Mutating a minibinder against a Sphingobacterium GIY-YIG domain-containing protein

Our target was a GIY-YIG domain-containing protein from Sphingobacterium, possibly one domain of it: MKHSVYIITDSNRAYLEVGYCTDITNRLHEIKNSATILFGKATKLSNIVYIANFQTQNEAKQRQQELQQFTRMQRERIIRMKNPNWLNLVPLTSPIETKKVVVYA

We started from this 74-residue minibinder: NFEPDDSMSLFDNAVRLYAYLRRKIRFRLGATARDYRLYRIARRHLQREMRKGRGGSPRYRRLFRRLLREDLAQ

Predicted starting complex, target first:
């Protein structure tokens, strides 16, 4: 079983939320569905900008707790070290559909 | 009217929504059918998140447990 700690952010990087899951795709669906149902709008939290995998839940939970104590600056630093362009590491939308639209530049 | 705080986690905002709707229903502050539905949905969501260890801040976890205990005692 894969135990993941992630940082999710909005497109403007207004804040960085640390989370834990065993299935990141399912967790993203849960986050989006919950925000729509509860608040009546699309969640601003859509971009996974950091993810780390662990063999045990205890290791993942310890990392989650560590990152939750980090300042924003510290979180930005670990993101930049592994993902300097702040790419969304787990897109839910098919890239093939959007790729065709961009070709005309 | 309730607005989520973009500086807070989904969990913490859901507790704020639960508390807001709970107050509106309990004190008959114009609660609509939608408010009752959202109250039940928010409670269910928060209970699921607590069981899976995905709760937000300690403050909001404690608040949710307290409010839920009070509601179930009725």
């Amino acid at each position: 079983m894969k135990h993941s700690v992630y940082i999710i952010t909005d497109s403007n990087r207004a804040y960085l939320e640390v989370g834990y899951c065993t299935d990141i795709t399912n967790r993203l669906h849960e986050i989006k569905n919950s925000a729509t149902i509860l608040f009546g709008k699309a969640t601003k939290l859509s971009n996974i900008v950091y993810i780390a995998n662990f063999q045990t839940q205890n290791e993942a939970k310890q990392r989650q707790q560590e990152l939750q104590q980090f300042t924003r600056m510290q979180r930005e630093r670990i993101i930049r070290m592994k993902n300097p362009n702040w790419l969304n590491l787990v897109p839910l939308t098919s890239p093939i559909e959007t790729k065709k639209v961009v070709v005309y530049a | 009217n309730f607005e989520p705080d973009d500086s807070m986690s989904l969990f913490d905002n859901a507790v704020r929504l639960y508390a807001y709707l709970r107050r509106k229903i309990r004190f008959r502050l114009g609660a609509t059918a939608r408010d009752y539905r959202l109250y039940r949905i928010a409670r269910r969501h928060l209970q699921r998140e607590m069981r899976k260890g995905r709760g937000g801040s300690p403050r909001y976890r404690r608040l949710f447990r307290r409010l839920l205990r009070e509601d179930l005692a009725q």

The site centered on a helical stretch of the target and the loop after it, where I31, A35, I37, L38 and F39 offered a greasy surface. The binder met it with its first two helices and its N-terminal loop. Target K41 and K44 flanked one end of the site, and R27 and E30 the other. Every structure here was modelled, and every effect on binding is a computational call, not a measurement. The starting design served as the current lead until something outranked it.

1. With L38E and A42M applied, binding to the target was presumably much reduced. Binder L38, on helix 2, had rested against the target's own L38, which binder A42 only grazed. The variant could not be placed reliably on the target. A carboxylate is a poor partner for leucine, though the bulkier methionine may also have crowded the spot.

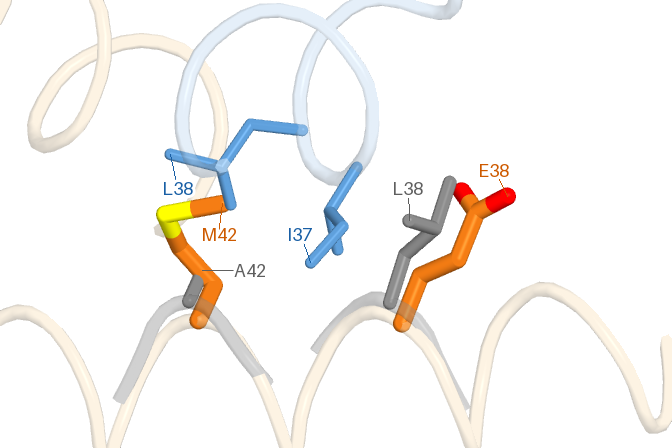
L38E and A42M overlaid on the earlier pose near target I37 and L38, with old side chains gray, new ones orange and target residues blue. Dashes in these pictures mark polar contacts in a single prediction; the text follows the consensus of the predictions, so the two can differ.

2. The binder with F2Y and L17V was expected to bind far less avidly than the current lead. Binder F2, in the N-terminal loop, had leaned on target F39, while L17, on helix 1, reached both target L38 and F39. No clear binding mode emerged. Valine may have been too short to span the pair, or the tyrosine hydroxyl unwelcome in greasy surroundings.

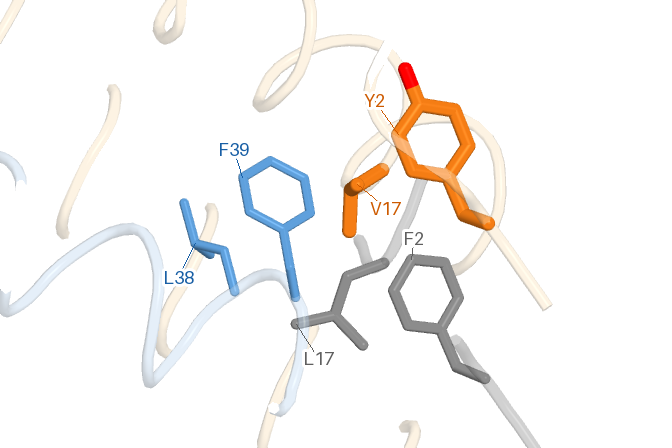
L17V and F2Y beside target L38 and F39.

3. In terms of predicted binding, F2V, A42Y and E49I were a long step backward, and the pose became uncertain. The mutations removed the binder's ring beside target F39, put a large one near target L38, and took away the acid on helix 2 that had paired with target R27. Any of them could have been responsible.

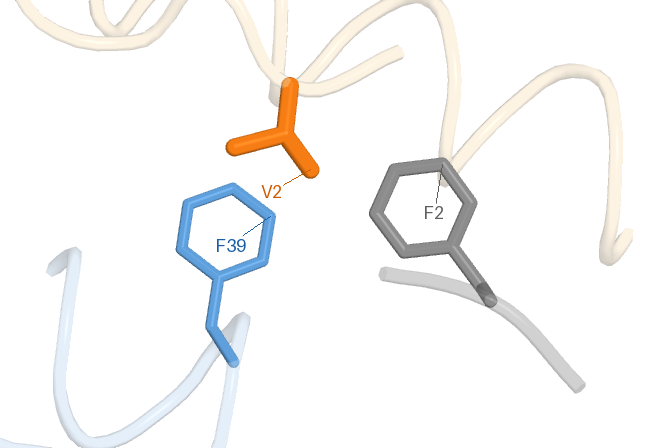
F2V overlaid on the earlier pose next to target F39.

4. For the D6E and A14M variant, the computed strength of binding shrank sharply. Binder D6 had lain against target K44 in a salt bridge, and A14, on helix 1, just brushed target L38 and F39. We had no trustworthy complex to inspect. Methionine might not fit where alanine had, and glutamate, despite keeping the charge, holds it farther out.

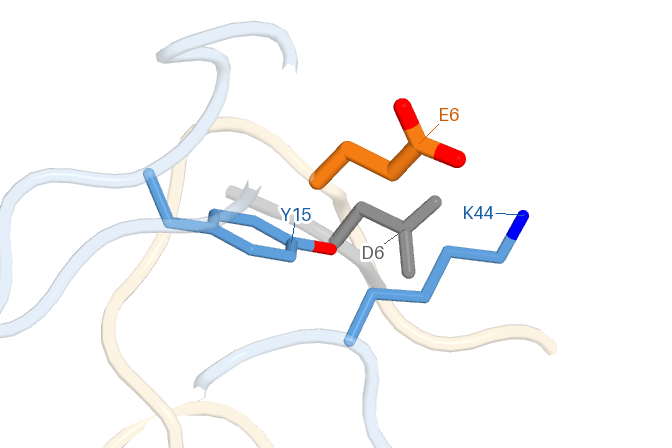
D6E with target Y15 and K44.

5. With N1S, S7R and A33P applied, binding was presumably enhanced. Binder positions 1 and 33 had no lasting contact with the target before or after, and position 7 only skimmed target Y15 either way. Binder H45 even lost its hydrogen bond to target S34, so the contacts did not explain the gain. Proline often suits the start of a helix and may have steadied helix 2. All three mutations went forward in the new lead.

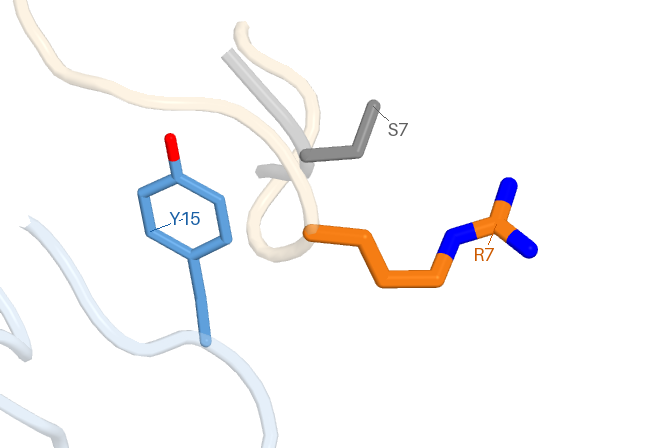
S7R near target Y15.

6. The binder with D12E and K52Q was predicted to bind about as avidly as the current lead. Binder position 12 stayed clear of the target. Position 52 kept its hydrogen bond to target K61, which used the binder's backbone and so needed no particular side chain. Elsewhere, gains such as a backbone hydrogen bond from binder M8 to target Y15 perhaps offset losses such as the salt bridge from binder R54 to target E30. We kept the lead unchanged.

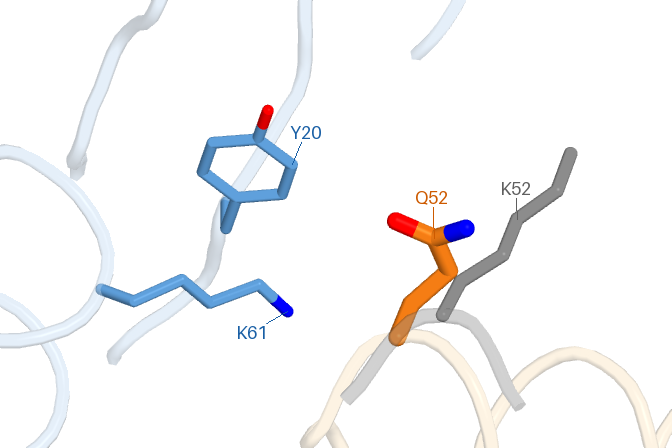
K52Q with target Y20 and K61.

7. In terms of modelled binding, E3D and L10N were a major setback, leaving no dependable pose. Binder E3 had formed a salt bridge with target K41. L10, on helix 1, had nestled among target I31, A35 and F39 while its backbone bonded to target E17. A polar amide would probably be costly to bury there, and the shorter acid may have struggled to reach the lysine.

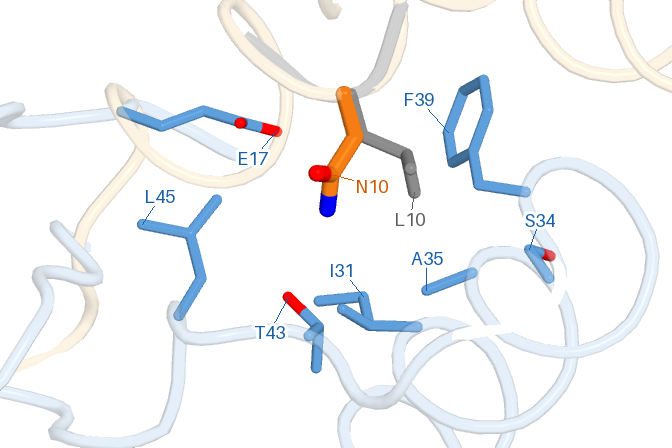
L10N overlaid on the earlier pose among target E17, I31, A35 and F39.

8. For the L10F and N13D variant, the predicted strength of binding fell steeply, and its placement was again unclear. Phenylalanine kept binder position 10 hydrophobic but may have been too large for the space leucine filled. Binder N13 had lain against target F39, where aspartate would put a negative charge beside an aromatic ring. We could not separate the two effects.

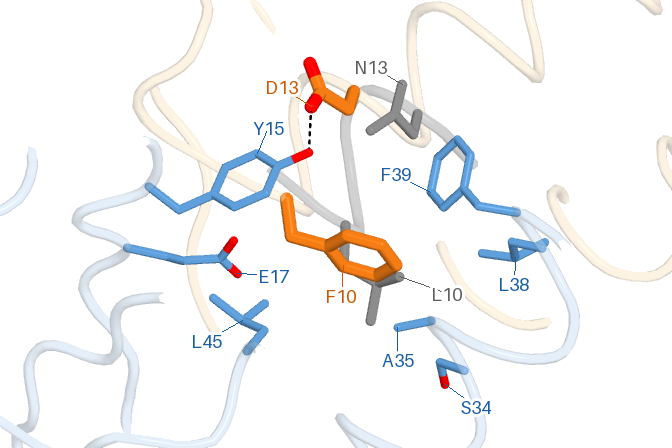
L10F and N13D near target A35, L38 and F39.

9. With H45F and L63A applied, binding was presumably strengthened. Binder H45, on helix 2, had been touching target L38, and phenylalanine lay against both L38 and S34. With the histidine's hydrogen bond already gone, a nonpolar ring plausibly suited this surface better. Position 63, on helix 3, stayed off the interface, though an indirect contribution remained possible. Both mutations entered the current lead.

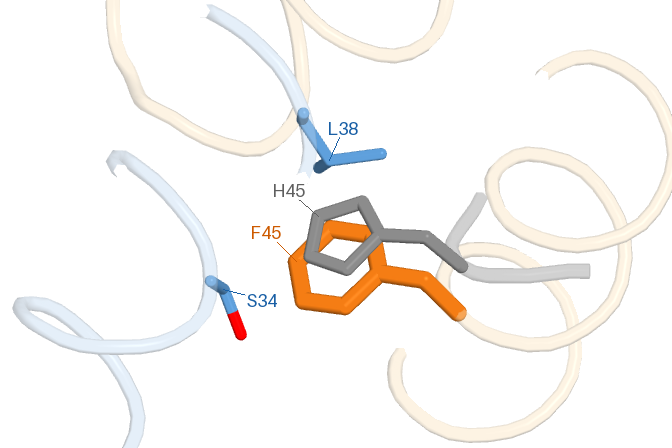
H45F with target S34 and L38.

10. The binder with R22Q and Y60E was expected to bind far more avidly than the current lead. Neither position, on helices 1 and 3, held a contact with the target before or after, but the interface shifted. Binder R54 gained a backbone-to-backbone hydrogen bond with target Y20, and binder L10 recovered its backbone bond to target E17 while letting go of A35. Binder E49 no longer sat close to the like-charged target E30. Both mutations lowered the positive charge of an arginine-rich binder, which may have helped it settle. We carried both forward.

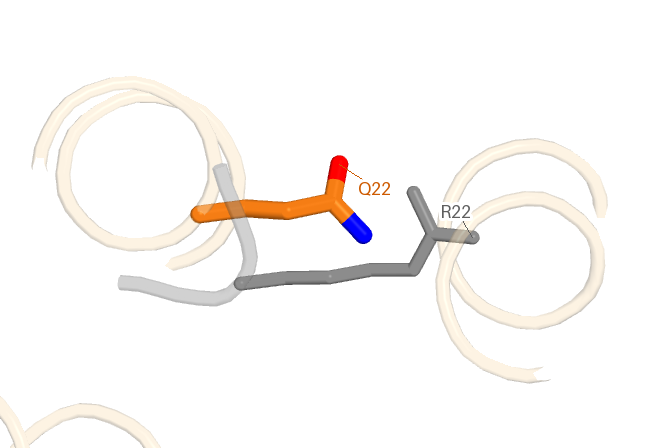
R22Q, with no target residue close enough to be drawn.

11. In terms of predicted binding, S9R, E49Q and R54Y were a large step backward, with no well-defined complex. Binder S9 had fitted against target Y15 and E17, where arginine would need much more room. Binder E49 had paired with target R27, and R54, in the loop after helix 2, with target E30. Neutralizing both removed a complementary arrangement of charges, a plausible part of the loss.

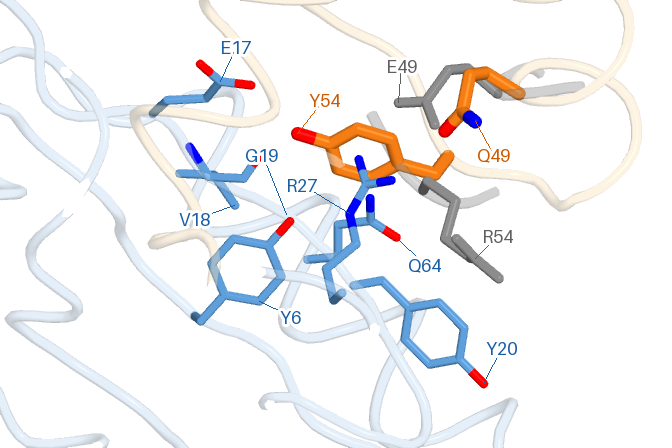
R54Y and E49Q overlaid on the earlier pose near target Y20 and R27.

12. For the D6Q, R54Q and S57R variant, computed binding weakened greatly. Binder Q6 left target K44 and only grazed A14 and Y15, and the bridge from binder E3 to target K41 disappeared too. Binder Q54 still touched target R27 and bonded to the backbone of Y20, but could not form a salt bridge with E30. Binder K52 took over that pairing, at the price of approaching the like-charged R27. Binder R57 lost serine's faint contact with target Q68. The disturbed charge pairs at both ends probably mattered.

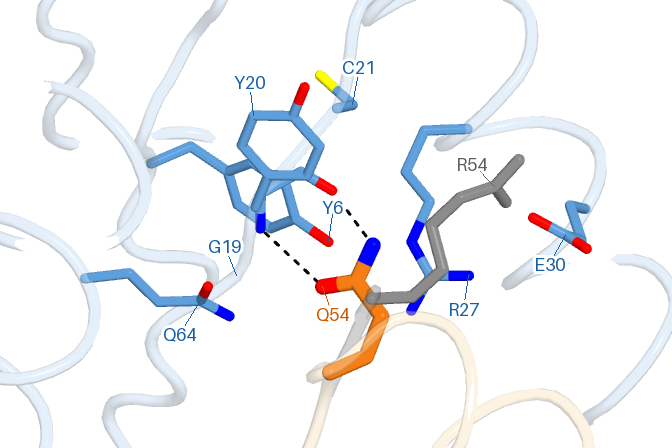
R54Q with target Y20, R27 and E30.

13. With E3Y, R54H and G56H applied, binding was presumably much weakened. Binder Y3 gave up the salt bridge to target K41, which D6 picked up. Binder H54 touched target G19 and hydrogen-bonded to R27 and the Y20 backbone, but no longer paired with E30. Binder H56 made only glancing contacts with target L16, Q68 and R75, and binder L10 lost its backbone bond to target E17. The new contacts apparently did not make up for the old.

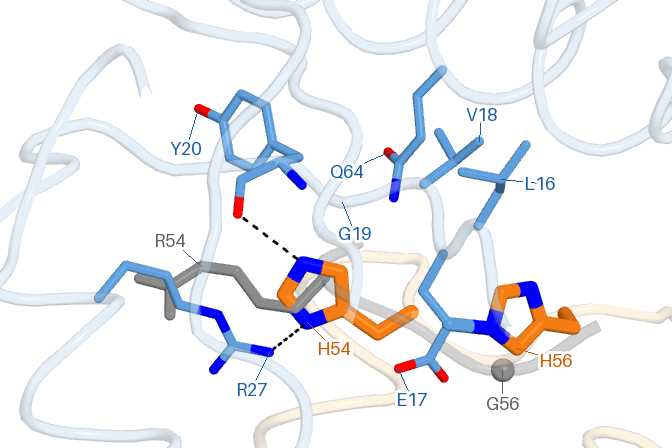
R54H and G56H near target G19, Y20 and R27, with the old binder overlaid on the new pose.

14. The binder with E3D, F11M and E49S was predicted to bind much less avidly than the current lead, and it found no convincing position. Binder F11 had only brushed target E17, though it may have supported the binder's fold. The other mutations shortened the acid facing target K41 and removed the one facing target R27, so the salt bridges were again suspects.

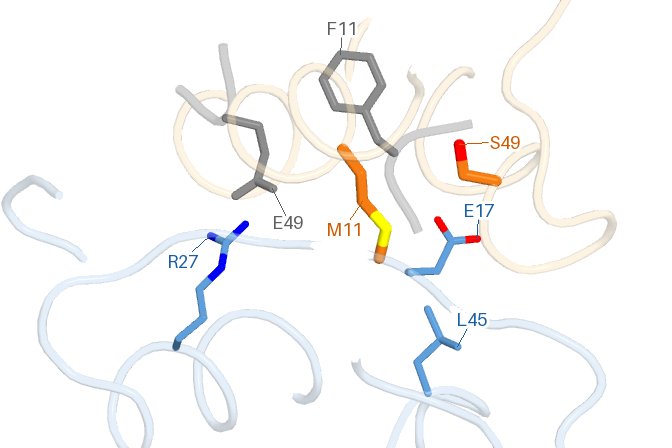
F11M and E49S with target E17, R27 and L45.

15. In terms of modelled binding, D6Y and L17I were a substantial loss. Binder Y6 traded the salt bridge with target K44 for a backbone hydrogen bond to target Y15. Binder I17 still touched target F39 but no longer L38. Like the earlier valine, isoleucine branches close to the backbone, which suggested that leucine's shape mattered along with its greasiness.

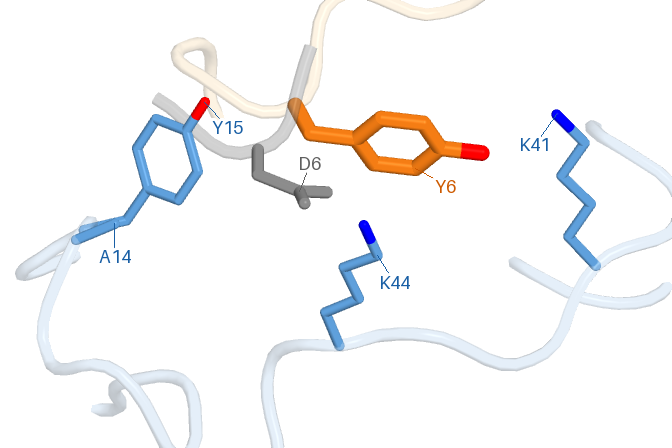
D6Y with target A14, Y15, K41 and K44.

16. For the L17K, F45Q and R54L variant, the predicted strength of binding dropped markedly. Binder K17 touched target F39 and hydrogen-bonded to the backbone of target L38, while Q45 hydrogen-bonded to target S34. Neither packed against target L38 any longer, nor did binder L38. Binder L54 lay on target Y20 and R27 without arginine's backbone bond or its bridge to E30. New hydrogen bonds seemed a poor exchange for that bridge and the nonpolar cover.

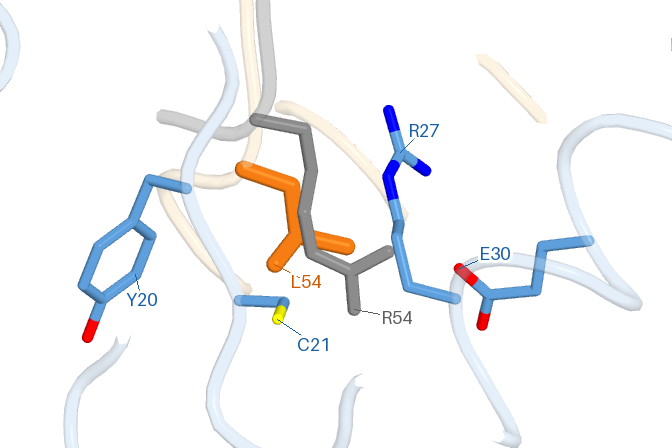
R54L with target Y20, C21, R27 and E30.

17. With D6E, M8L and A19V applied, binding was presumably much reduced. Binder E6 kept the salt bridge to target K44 but lay less snugly against it. Position 8 still just skimmed target Y15, and position 19 stayed off the interface. Binder R54 exchanged its backbone bond to target Y20 for simple packing. These modest shifts did not readily explain so large a loss, although valine is also a poorer helix former than alanine.

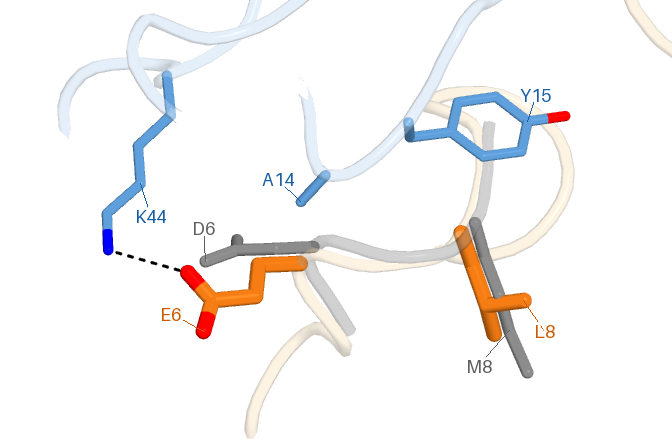
D6E and M8L with target A14, Y15 and K44.

The best design overall was design 10, carrying N1S, S7R, R22Q, A33P, H45F, Y60E and L63A. It had a confidently modelled interface and was predicted to bind far better than the start. Here is its sequence: SFEPDDRMSLFDNAVRLYAYLQRKIRFRLGATPRDYRLYRIARRFLQREMRKGRGGSPRERRAFRRLLREDLAQ

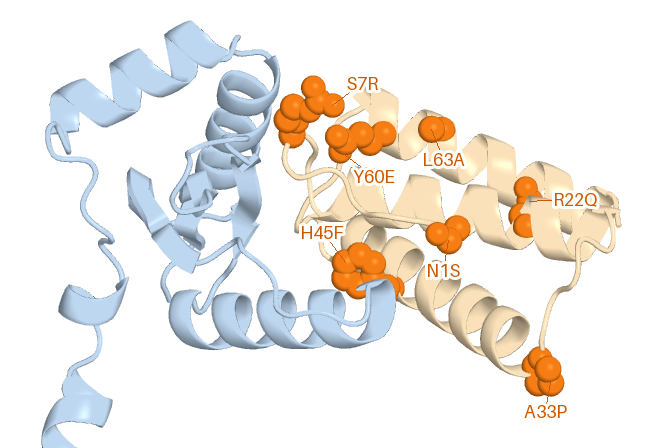
The whole final complex, with the target pale blue, the binder pale orange and the side chains that differ from the start as orange spheres.

So what did this target want? Mutations always came in groups, so each preference is an inference. The predictions favored close-fitting nonpolar cover of target I31, I37, L38 and F39. That meant leucines at binder positions 10, 17 and 38, isoleucine at 41 and phenylalanine at 45, with F2, P4 and neutral N13 gathered around target F39. At the edges they favored matched charges: binder E3 with target K41, D6 with K44, E49 with R27, and R54 with E30. Backbone hydrogen bonds from binder L10, G53 and R54 completed the interface.

The predictions disfavored designs that put polar or charged groups on the greasy patch, enlarged the binder's small A14 or A42, altered the shape of L10 or L17, or removed or resized the edge charges. They favored keeping that contact surface largely intact and exploring positions away from it, including mutations that lowered the binder's positive charge.